Nanobody mutations against a RelE/ParE family toxin

The target was a bacterial RelE/ParE family toxin from a type II toxin-antitoxin system.

Target sequence: MDILNSVEKKLDILNSVEKLDDLKSPPGNRLEALKGNLKGFHSIRINNQWRIIFQWQNGNVSKVQIIDYHD

Starting nanobody, numbered sequentially: QVQLVEYGGGSVQAGGYLRLSCVASGSGLIPDIFGWYRQAPGKERELVASITLDGSTNYADSVKGRFTISRDNAKNTVYLQMNSLKPEDTAVYYCAAVSLEGLSGVYWGQGTQVTVSS

Structure prediction before any mutation:
């Protein structure tokens, strides 16, 4: 899958959801709450190498980034 | 809004090299991802290379070892160094960028022609 097309689709999903748990579908998103220095962030999968991370506060998505997530 | 302008396209003989550049403007934000795509006549547009803000790269198998993507964040510019060019590299090359702030999306340049003759 083309990475930019994947990112665009994930951004559309993030812009449309009302509840954080809506991101559990599709299960390929692998929604995860992050820990440590990224506490307060969640991630969804783009591919085996990259994830989108973001903060969720009162129904709003903020501080959206892409990271290289090997582990 | 982000505007993308490509530079560096042209004609070259097989075995030669070209360096493409693409400058992003119209926003105070540095794109989170830059990508280079290409489309040859009769083919679908394909990803050639991409680079994230932190420097992580991805390449199509057909260009690995020959092409190198890089970026200069101070100039909001992405580069594609194309070495050992082959006639099958002939295509229109498109710059693309992603800006994640405000979930703003994907932006495309107008494209630049690269022609590799045997």
């Amino acid at each position: 899958m083309d990475i930019l097309n994947s990112v665009e689709k994930k951004l559309d999903i993030l812009n449309s959801v009302e509840k954080l748990d809506d991101l559990k579908s599709p299960p390929g998103n692998r929604l995860e709450a992050l820990k440590g220095n990224l506490k307060g962030f969640h991630s969804i999968r783009i591919n085996n190498q990259w994830r989108i991370i973001f903060q969720w506060q009162n129904g709003n998505v903020s501080k959206v980034q892409i990271i290289d997530y090997h582990d | 809004q982000v505007q993308l302008v490509e530079y560096g396209g042209g004609s070259v003989q097989a075995g030669g090299y070209l360096r493409l550049s693409c400058v992003a403007s119209g926003s105070g934000l540095i794109p989170d991802i830059f990508g280079w795509y290409r489309q040859a006549p009769g083919k679908e547009r394909e990803l050639v290379a991409s680079i994230t803000l932190d420097g992580s790269t991805n390449y199509a198998d057909s260009v690995k070892g020959r092409f190198t993507i890089s970026r200069d964040n101070a100039k909001n510019t992405v580069y594609l160094q194309m070495n050992s060019l082959k006639p099958e590299d002939t295509a229109v090359y498109y710059c693309a960028a992603v800006s994640l702030e405000g979930l703003s999306g994907v932006y495309w340049g107008q494209g630049t022609q690269v022609t590799v003759s045997s």

Every structure and effect described here came from computational prediction rather than measurement.

Round 1 tried L100R in CDR3, which was expected to reduce affinity. It exchanged a hydrophobic side chain for a long, positively charged one. Neither the starting nanobody nor the mutant could be placed reliably on the target, so no contacts explained the difference. Leu100 stayed.

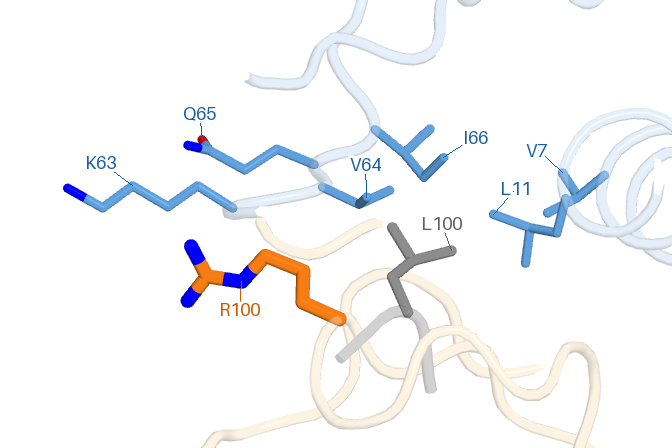
L100R near target Val7, Leu11, Val64 and Ile66, with the old side chain in gray, the new one in orange and target residues in blue. Only one of the repeated predictions is pictured each time, with dashes for its possible hydrogen bonds; the text counts only contacts that most of the models share.

Round 2 tried V106I in CDR3, which was expected to enhance affinity. The nanobody now took up a well-defined position, with Ile106 lying against Leu4, Asn5 and Glu8 on a target helix. Isoleucine is one carbon larger than valine, and the extra reach may have improved the fit against that helix. This became the best design so far.

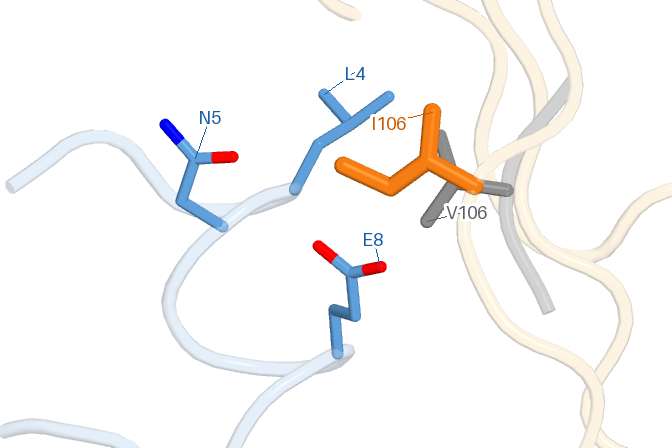
V106I beside target Leu4, Asn5 and Glu8.

In round 3, S56T in CDR2 left predicted affinity about the same. Serine and threonine both rested against target Trp50, so the added methyl group apparently offered little. Ser56 was retained.

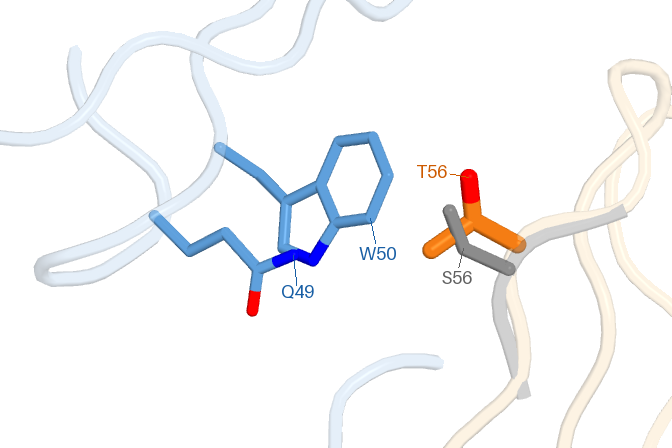
S56T with target Gln49 and Trp50.

Round 4 made L100K in CDR3, and the mutant was expected to be a much weaker binder. In the best design so far, Leu100 sat against target Leu11, Val64, Gln65 and Ile66, whereas lysine left the complex without a reliable arrangement. That patch is largely nonpolar, and the cost of burying a charge there could account for both the lysine and the arginine results. The mutation was dropped.

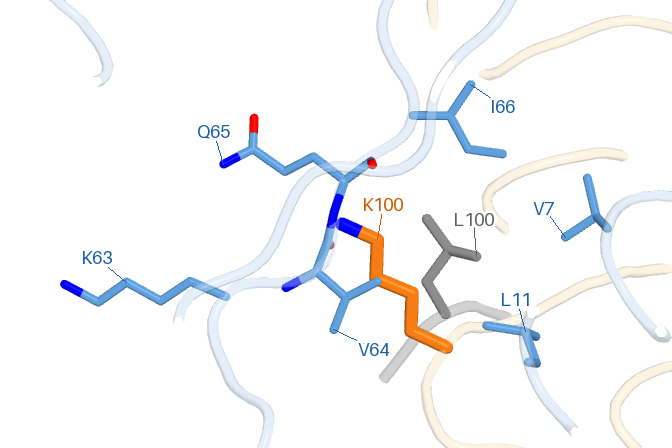
L100K laid onto the earlier design's pose, near target Leu11, Lys63, Val64 and Ile66.

Round 5 brought V98I in CDR3, which was favored by the calculation. Val98 had contacted only target Leu4, while Ile98 also reached Val7. A slightly longer aliphatic side chain probably covered more of the helix's hydrophobic face. V98I was carried forward with V106I.

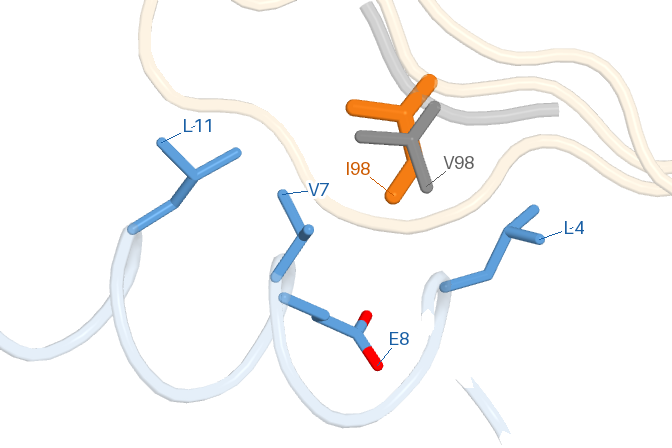
V98I beside target Leu4, Val7, Glu8 and Leu11.

In round 6, S50K in CDR2 was expected to reduce affinity sharply. The nanobody's Ser50 had only grazed target Ile3 and Leu4, and with lysine there was no dependable placement. A long, charged side chain may have been hard to accommodate beside those two hydrophobic residues. Serine stayed.

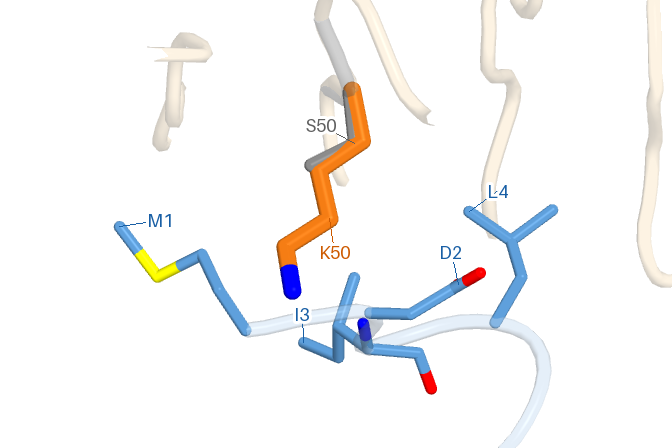
S50K laid onto the earlier design's pose, near target Met1, Asp2, Ile3 and Leu4.

Round 7 tested G105Y in CDR3, which the calculation strongly disfavored. Gly105 had made marginal contact with target Glu8, and the tyrosine mutant had no well-defined binding position. The ring may have crowded the helix, or the loop may have needed the backbone freedom of glycine. The mutation was set aside.

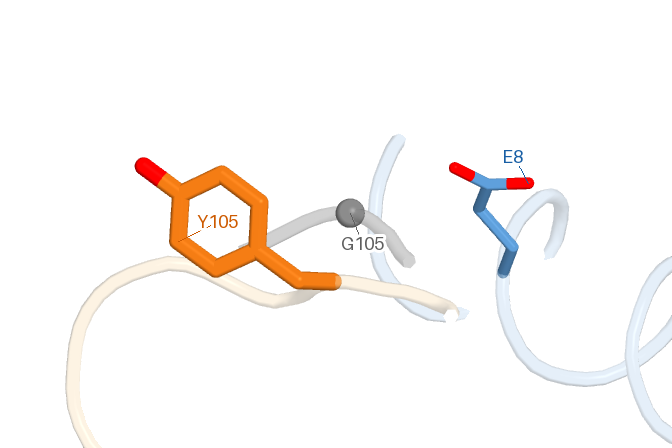
G105Y next to target Glu8.

In round 8, S56F in CDR2 was expected to leave affinity essentially unchanged. Phenylalanine lay against target Trp50, as serine had. Taken with the threonine result, this suggested a tolerant position where even an aromatic partner for the tryptophan added little. Ser56 again remained.

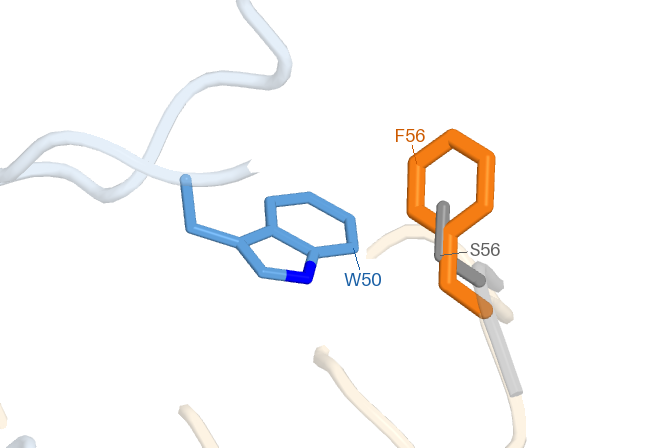
S56F next to target Trp50.

Round 9 combined CDR1 and CDR3 mutations in G35M+I106R, giving what was expected to be a much weaker binder. Gly35 had just brushed target Leu4. Ile106 had contacted target Leu4, Asn5 and Glu8, with a backbone hydrogen bond to Glu8. The double mutant could not be positioned with confidence and was discarded. Either bulk at 35 or charge at 106 could have been responsible, and this round did not separate them.

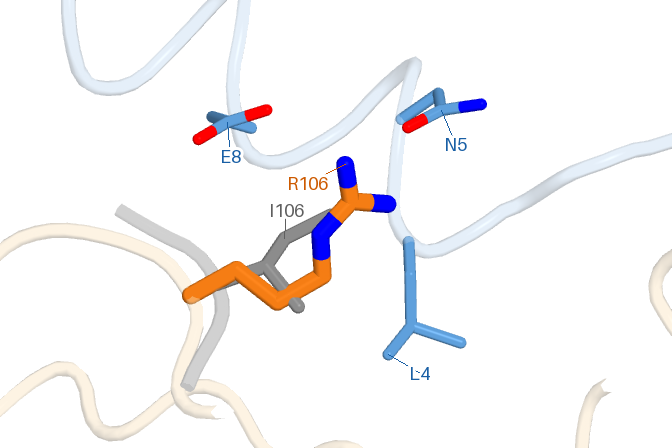
I106R laid onto the earlier design's pose, beside target Leu4, Asn5 and Glu8.

Round 10 tried A97G+L100S, both in CDR3, and the pair was disfavored by the calculation. Ala97 had lightly touched target Leu4, and Leu100 had covered the patch around target Leu11, Val64 and Ile66. The mutant's placement was uncertain. Both mutations removed nonpolar surface, a plausible cause, though neither could be blamed individually. Neither was kept.

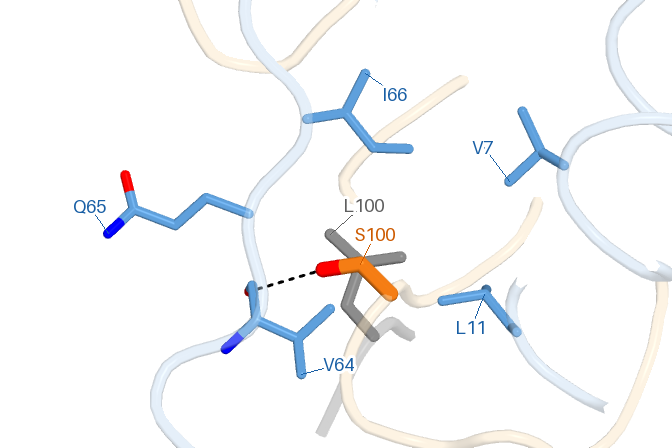
L100S with target Val7, Leu11, Val64, Gln65 and Ile66.

In round 11, I106T in CDR3 was expected to reduce affinity. Threonine retained only a glancing contact with target Glu8, giving up isoleucine's packing against Leu4 and Asn5 and the backbone hydrogen bond. Elsewhere, nanobody Ser56 gained hydrogen bonds to target Gln49 and Trp50, but these apparently did not offset the looser fit at the helix. Ile106 stayed.

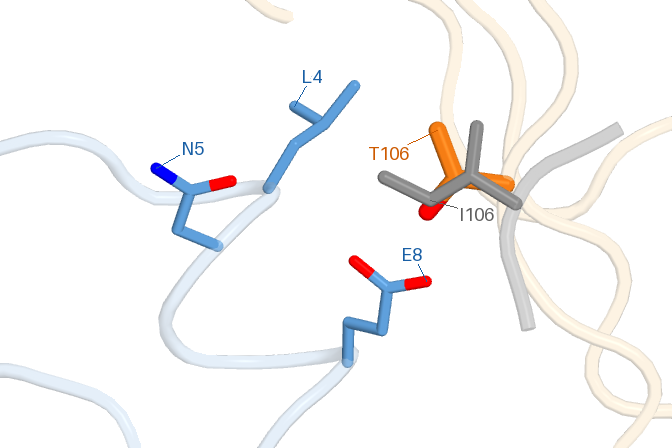
I106T beside target Leu4, Asn5 and Glu8.

Round 12 made G35M alone in CDR1, and it was strongly disfavored by the calculation. Where glycine had sat just within reach of target Leu4, methionine left no reliable complex, perhaps because it filled space that the leucine needed. G35M was therefore enough by itself to cause a large predicted loss, so round 9 said little about arginine at 106. Gly35 was retained.

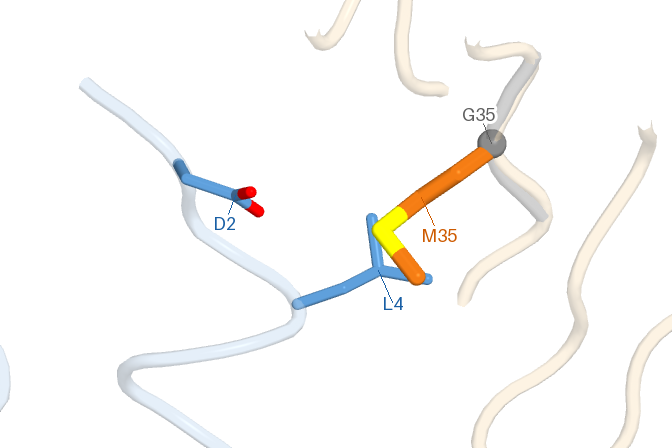
G35M laid onto the earlier design's pose, near target Asp2 and Leu4.

Round 13 made T52V in CDR2, and the mutant was expected to be a much stronger binder. Thr52 had no consistent contact with the target, whereas Val52 settled against target Trp50. The two side chains have nearly the same shape, so replacing a hydroxyl with a methyl probably suited the nonpolar surface of the indole ring. Nanobody framework residue Leu47 also gained contact with target Leu4, while Ile33 in CDR1 lost contact with target Ile66. T52V joined V98I and V106I in the best design so far.

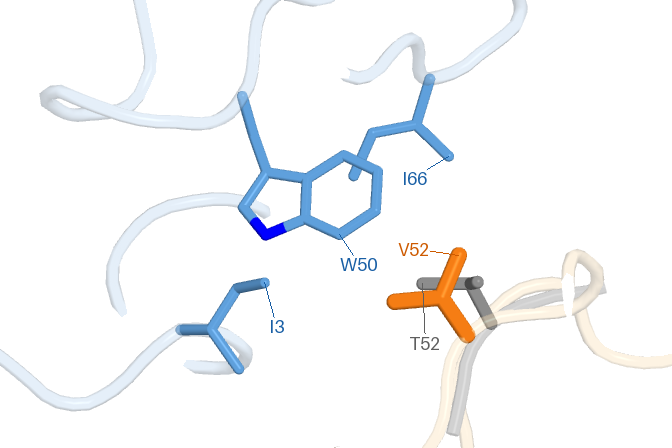
T52V with target Ile3, Trp50 and Ile66.

In round 14, G102L+L103M in CDR3 was expected to enhance affinity. Position 102 made no lasting target contact as either glycine or leucine. Leu103 had touched target Asn15 and Val64, and Met103 kept both, extended to Leu14 and Val61, and made a backbone hydrogen bond to Asn15. Nanobody Asp54 also came against target Trp50, though close to the like charge of target Asp68. The longer, flexible methionine offered a plausible explanation, but neither mutation was tested alone, and Leu102 could have influenced the loop's shape. Both were carried forward.

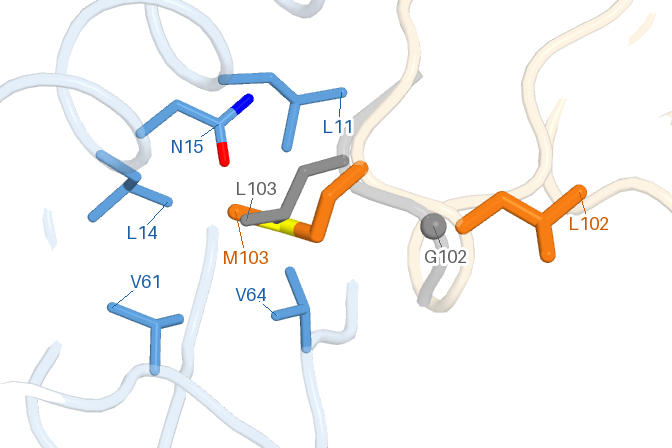
G102L+L103M with target Leu11, Leu14, Asn15, Val61 and Val64.

Round 15 tested I106S in CDR3, which was expected to give a weaker binder. Serine preserved the backbone hydrogen bond to target Glu8 but lost the packing against Leu4, Asn5 and Glu8, and nanobody Leu47 came away from target Leu4. Together with the threonine result, this suggested that the position needed hydrophobic bulk and that the hydrogen bond alone was not enough. Isoleucine was kept.

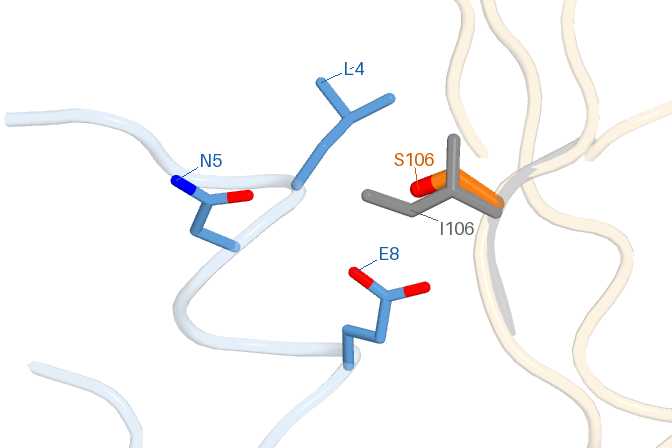
I106S beside target Leu4, Asn5 and Glu8.

In round 16, I98F in CDR3 was expected to reduce affinity greatly. Ile98 had lain against target Leu4 and Val7, while phenylalanine contacted Val7, Glu8 and Leu11, farther along the helix. Framework residues Tyr37 and Leu47 both lost target Leu4, and Leu47 also lost target Asp2. New contacts formed from nanobody Leu47, Ser50 and Val52 to target Ile3, Trp50 and Ile66, respectively. The ring appeared to shift the interface and break up the cluster around target Leu4, which the new contacts did not make up for. Ile98 stayed.

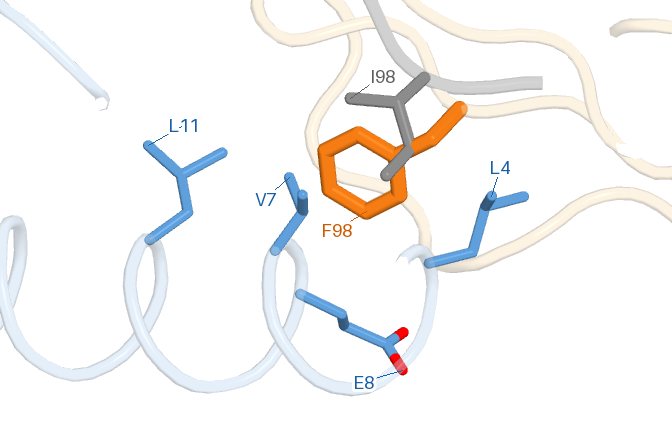
I98F beside target Leu4, Val7, Glu8 and Leu11.

Round 17 brought V52Y in CDR2, which the calculation disfavored. Valine had contacted only target Trp50, whereas tyrosine also reached Ile3 and Ile66 and formed a hydrogen bond to Trp50. However, nanobody Asp54 lost target Trp50, and Met103 lost target Val61. The larger side chain may have gained its local contacts at the expense of the fit elsewhere, and it was not adopted.

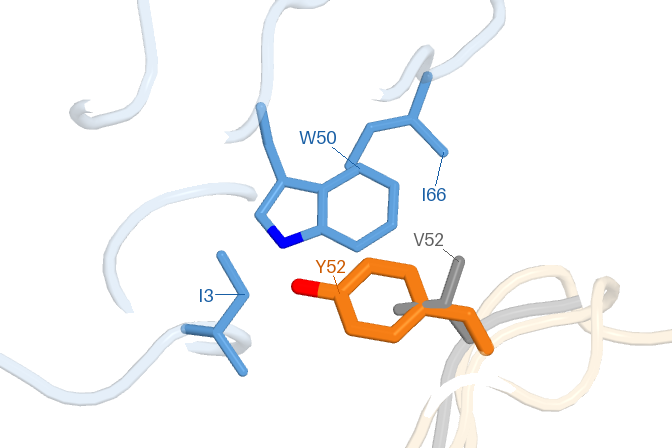
V52Y with target Ile3, Trp50 and Ile66.

Round 18 made G105M in CDR3, and the result was expected to be a weaker binder. Glycine had skimmed target Glu8 and Leu11, and methionine skimmed only Glu8. Nearby in the loop, Met103 lost both its packing and its backbone hydrogen bond with target Asn15. As with tyrosine, adding a side chain at 105 may have disturbed the loop's path along the helix. Gly105 remained.

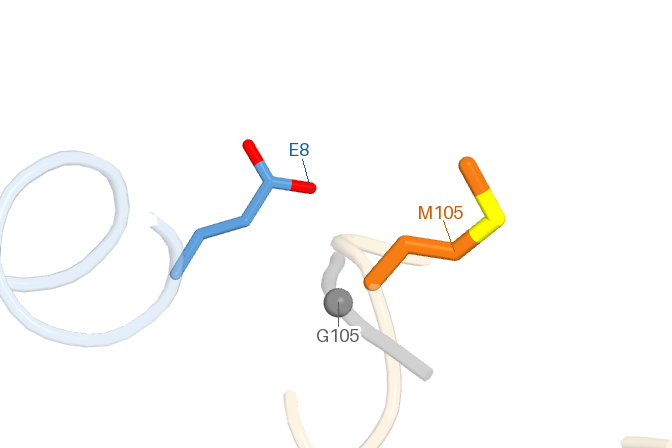
G105M next to target Glu8.

Round 19 tried the CDR2 reversion V52T, which was expected to reduce affinity. This time threonine did contact target Trp50, as valine had. Yet nanobody Leu47 lost target Leu4 and Asp54 lost target Trp50, while Ile33 regained target Ile66. The changes at Leu47 and Ile33 reversed those of round 13, suggesting that a nonpolar residue at 52 affected how the whole nanobody was seated. Val52 was kept.

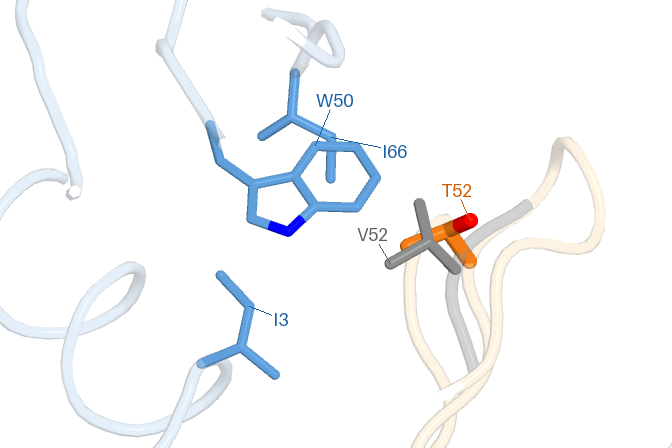
V52T with target Ile3, Trp50 and Ile66.

The best design overall came from round 14 and carried T52V+V98I+G102L+L103M+V106I. It had a confidently predicted interface and was expected to be a much stronger binder than the starting nanobody.

Final sequence: QVQLVEYGGGSVQAGGYLRLSCVASGSGLIPDIFGWYRQAPGKERELVASIVLDGSTNYADSVKGRFTISRDNAKNTVYLQMNSLKPEDTAVYYCAAISLELMSGIYWGQGTQVTVSS

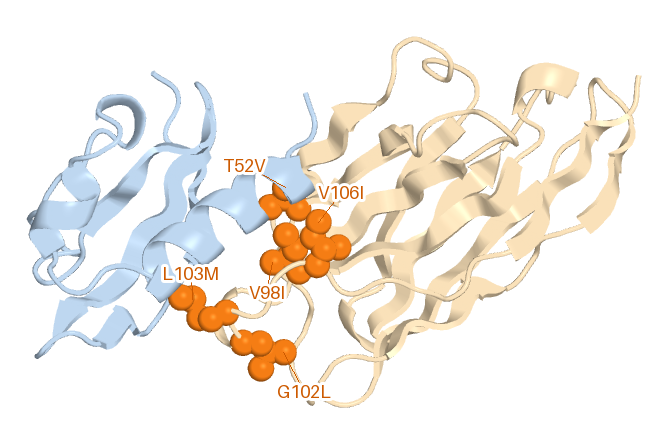
The whole final complex, with the target in pale blue, the nanobody in pale orange and side chains that differ from the start as orange spheres.

For this target, the predictions favored medium-sized hydrophobic side chains fitted closely to its helical face and neighboring strands. Target Leu4 was the focus, surrounded by nanobody Ile33, Tyr37, Leu47, Ile98 and Ile106, with Tyr37 also hydrogen bonding to target Asp2. Isoleucine was the best of the residues tried at both 98 and 106. Leucine at 100 suited the patch around target Leu11, Val64 and Ile66, and compact, nonpolar valine at 52 suited target Trp50. Methionine at 103, favored together with Leu102, extended the interface to target Leu14 and Val61. Position 56 accepted serine, threonine or phenylalanine about equally.

The predictions disfavored positive charge at nanobody positions 50 and 100, small polar side chains at 52 and 106, aromatic rings at 52 and 98, and bulky replacements for Gly35 and Gly105. They favored small adjustments in size and polarity that preserved the packing around target Leu4, and extra contacts from a large ring did not by themselves mean higher predicted affinity.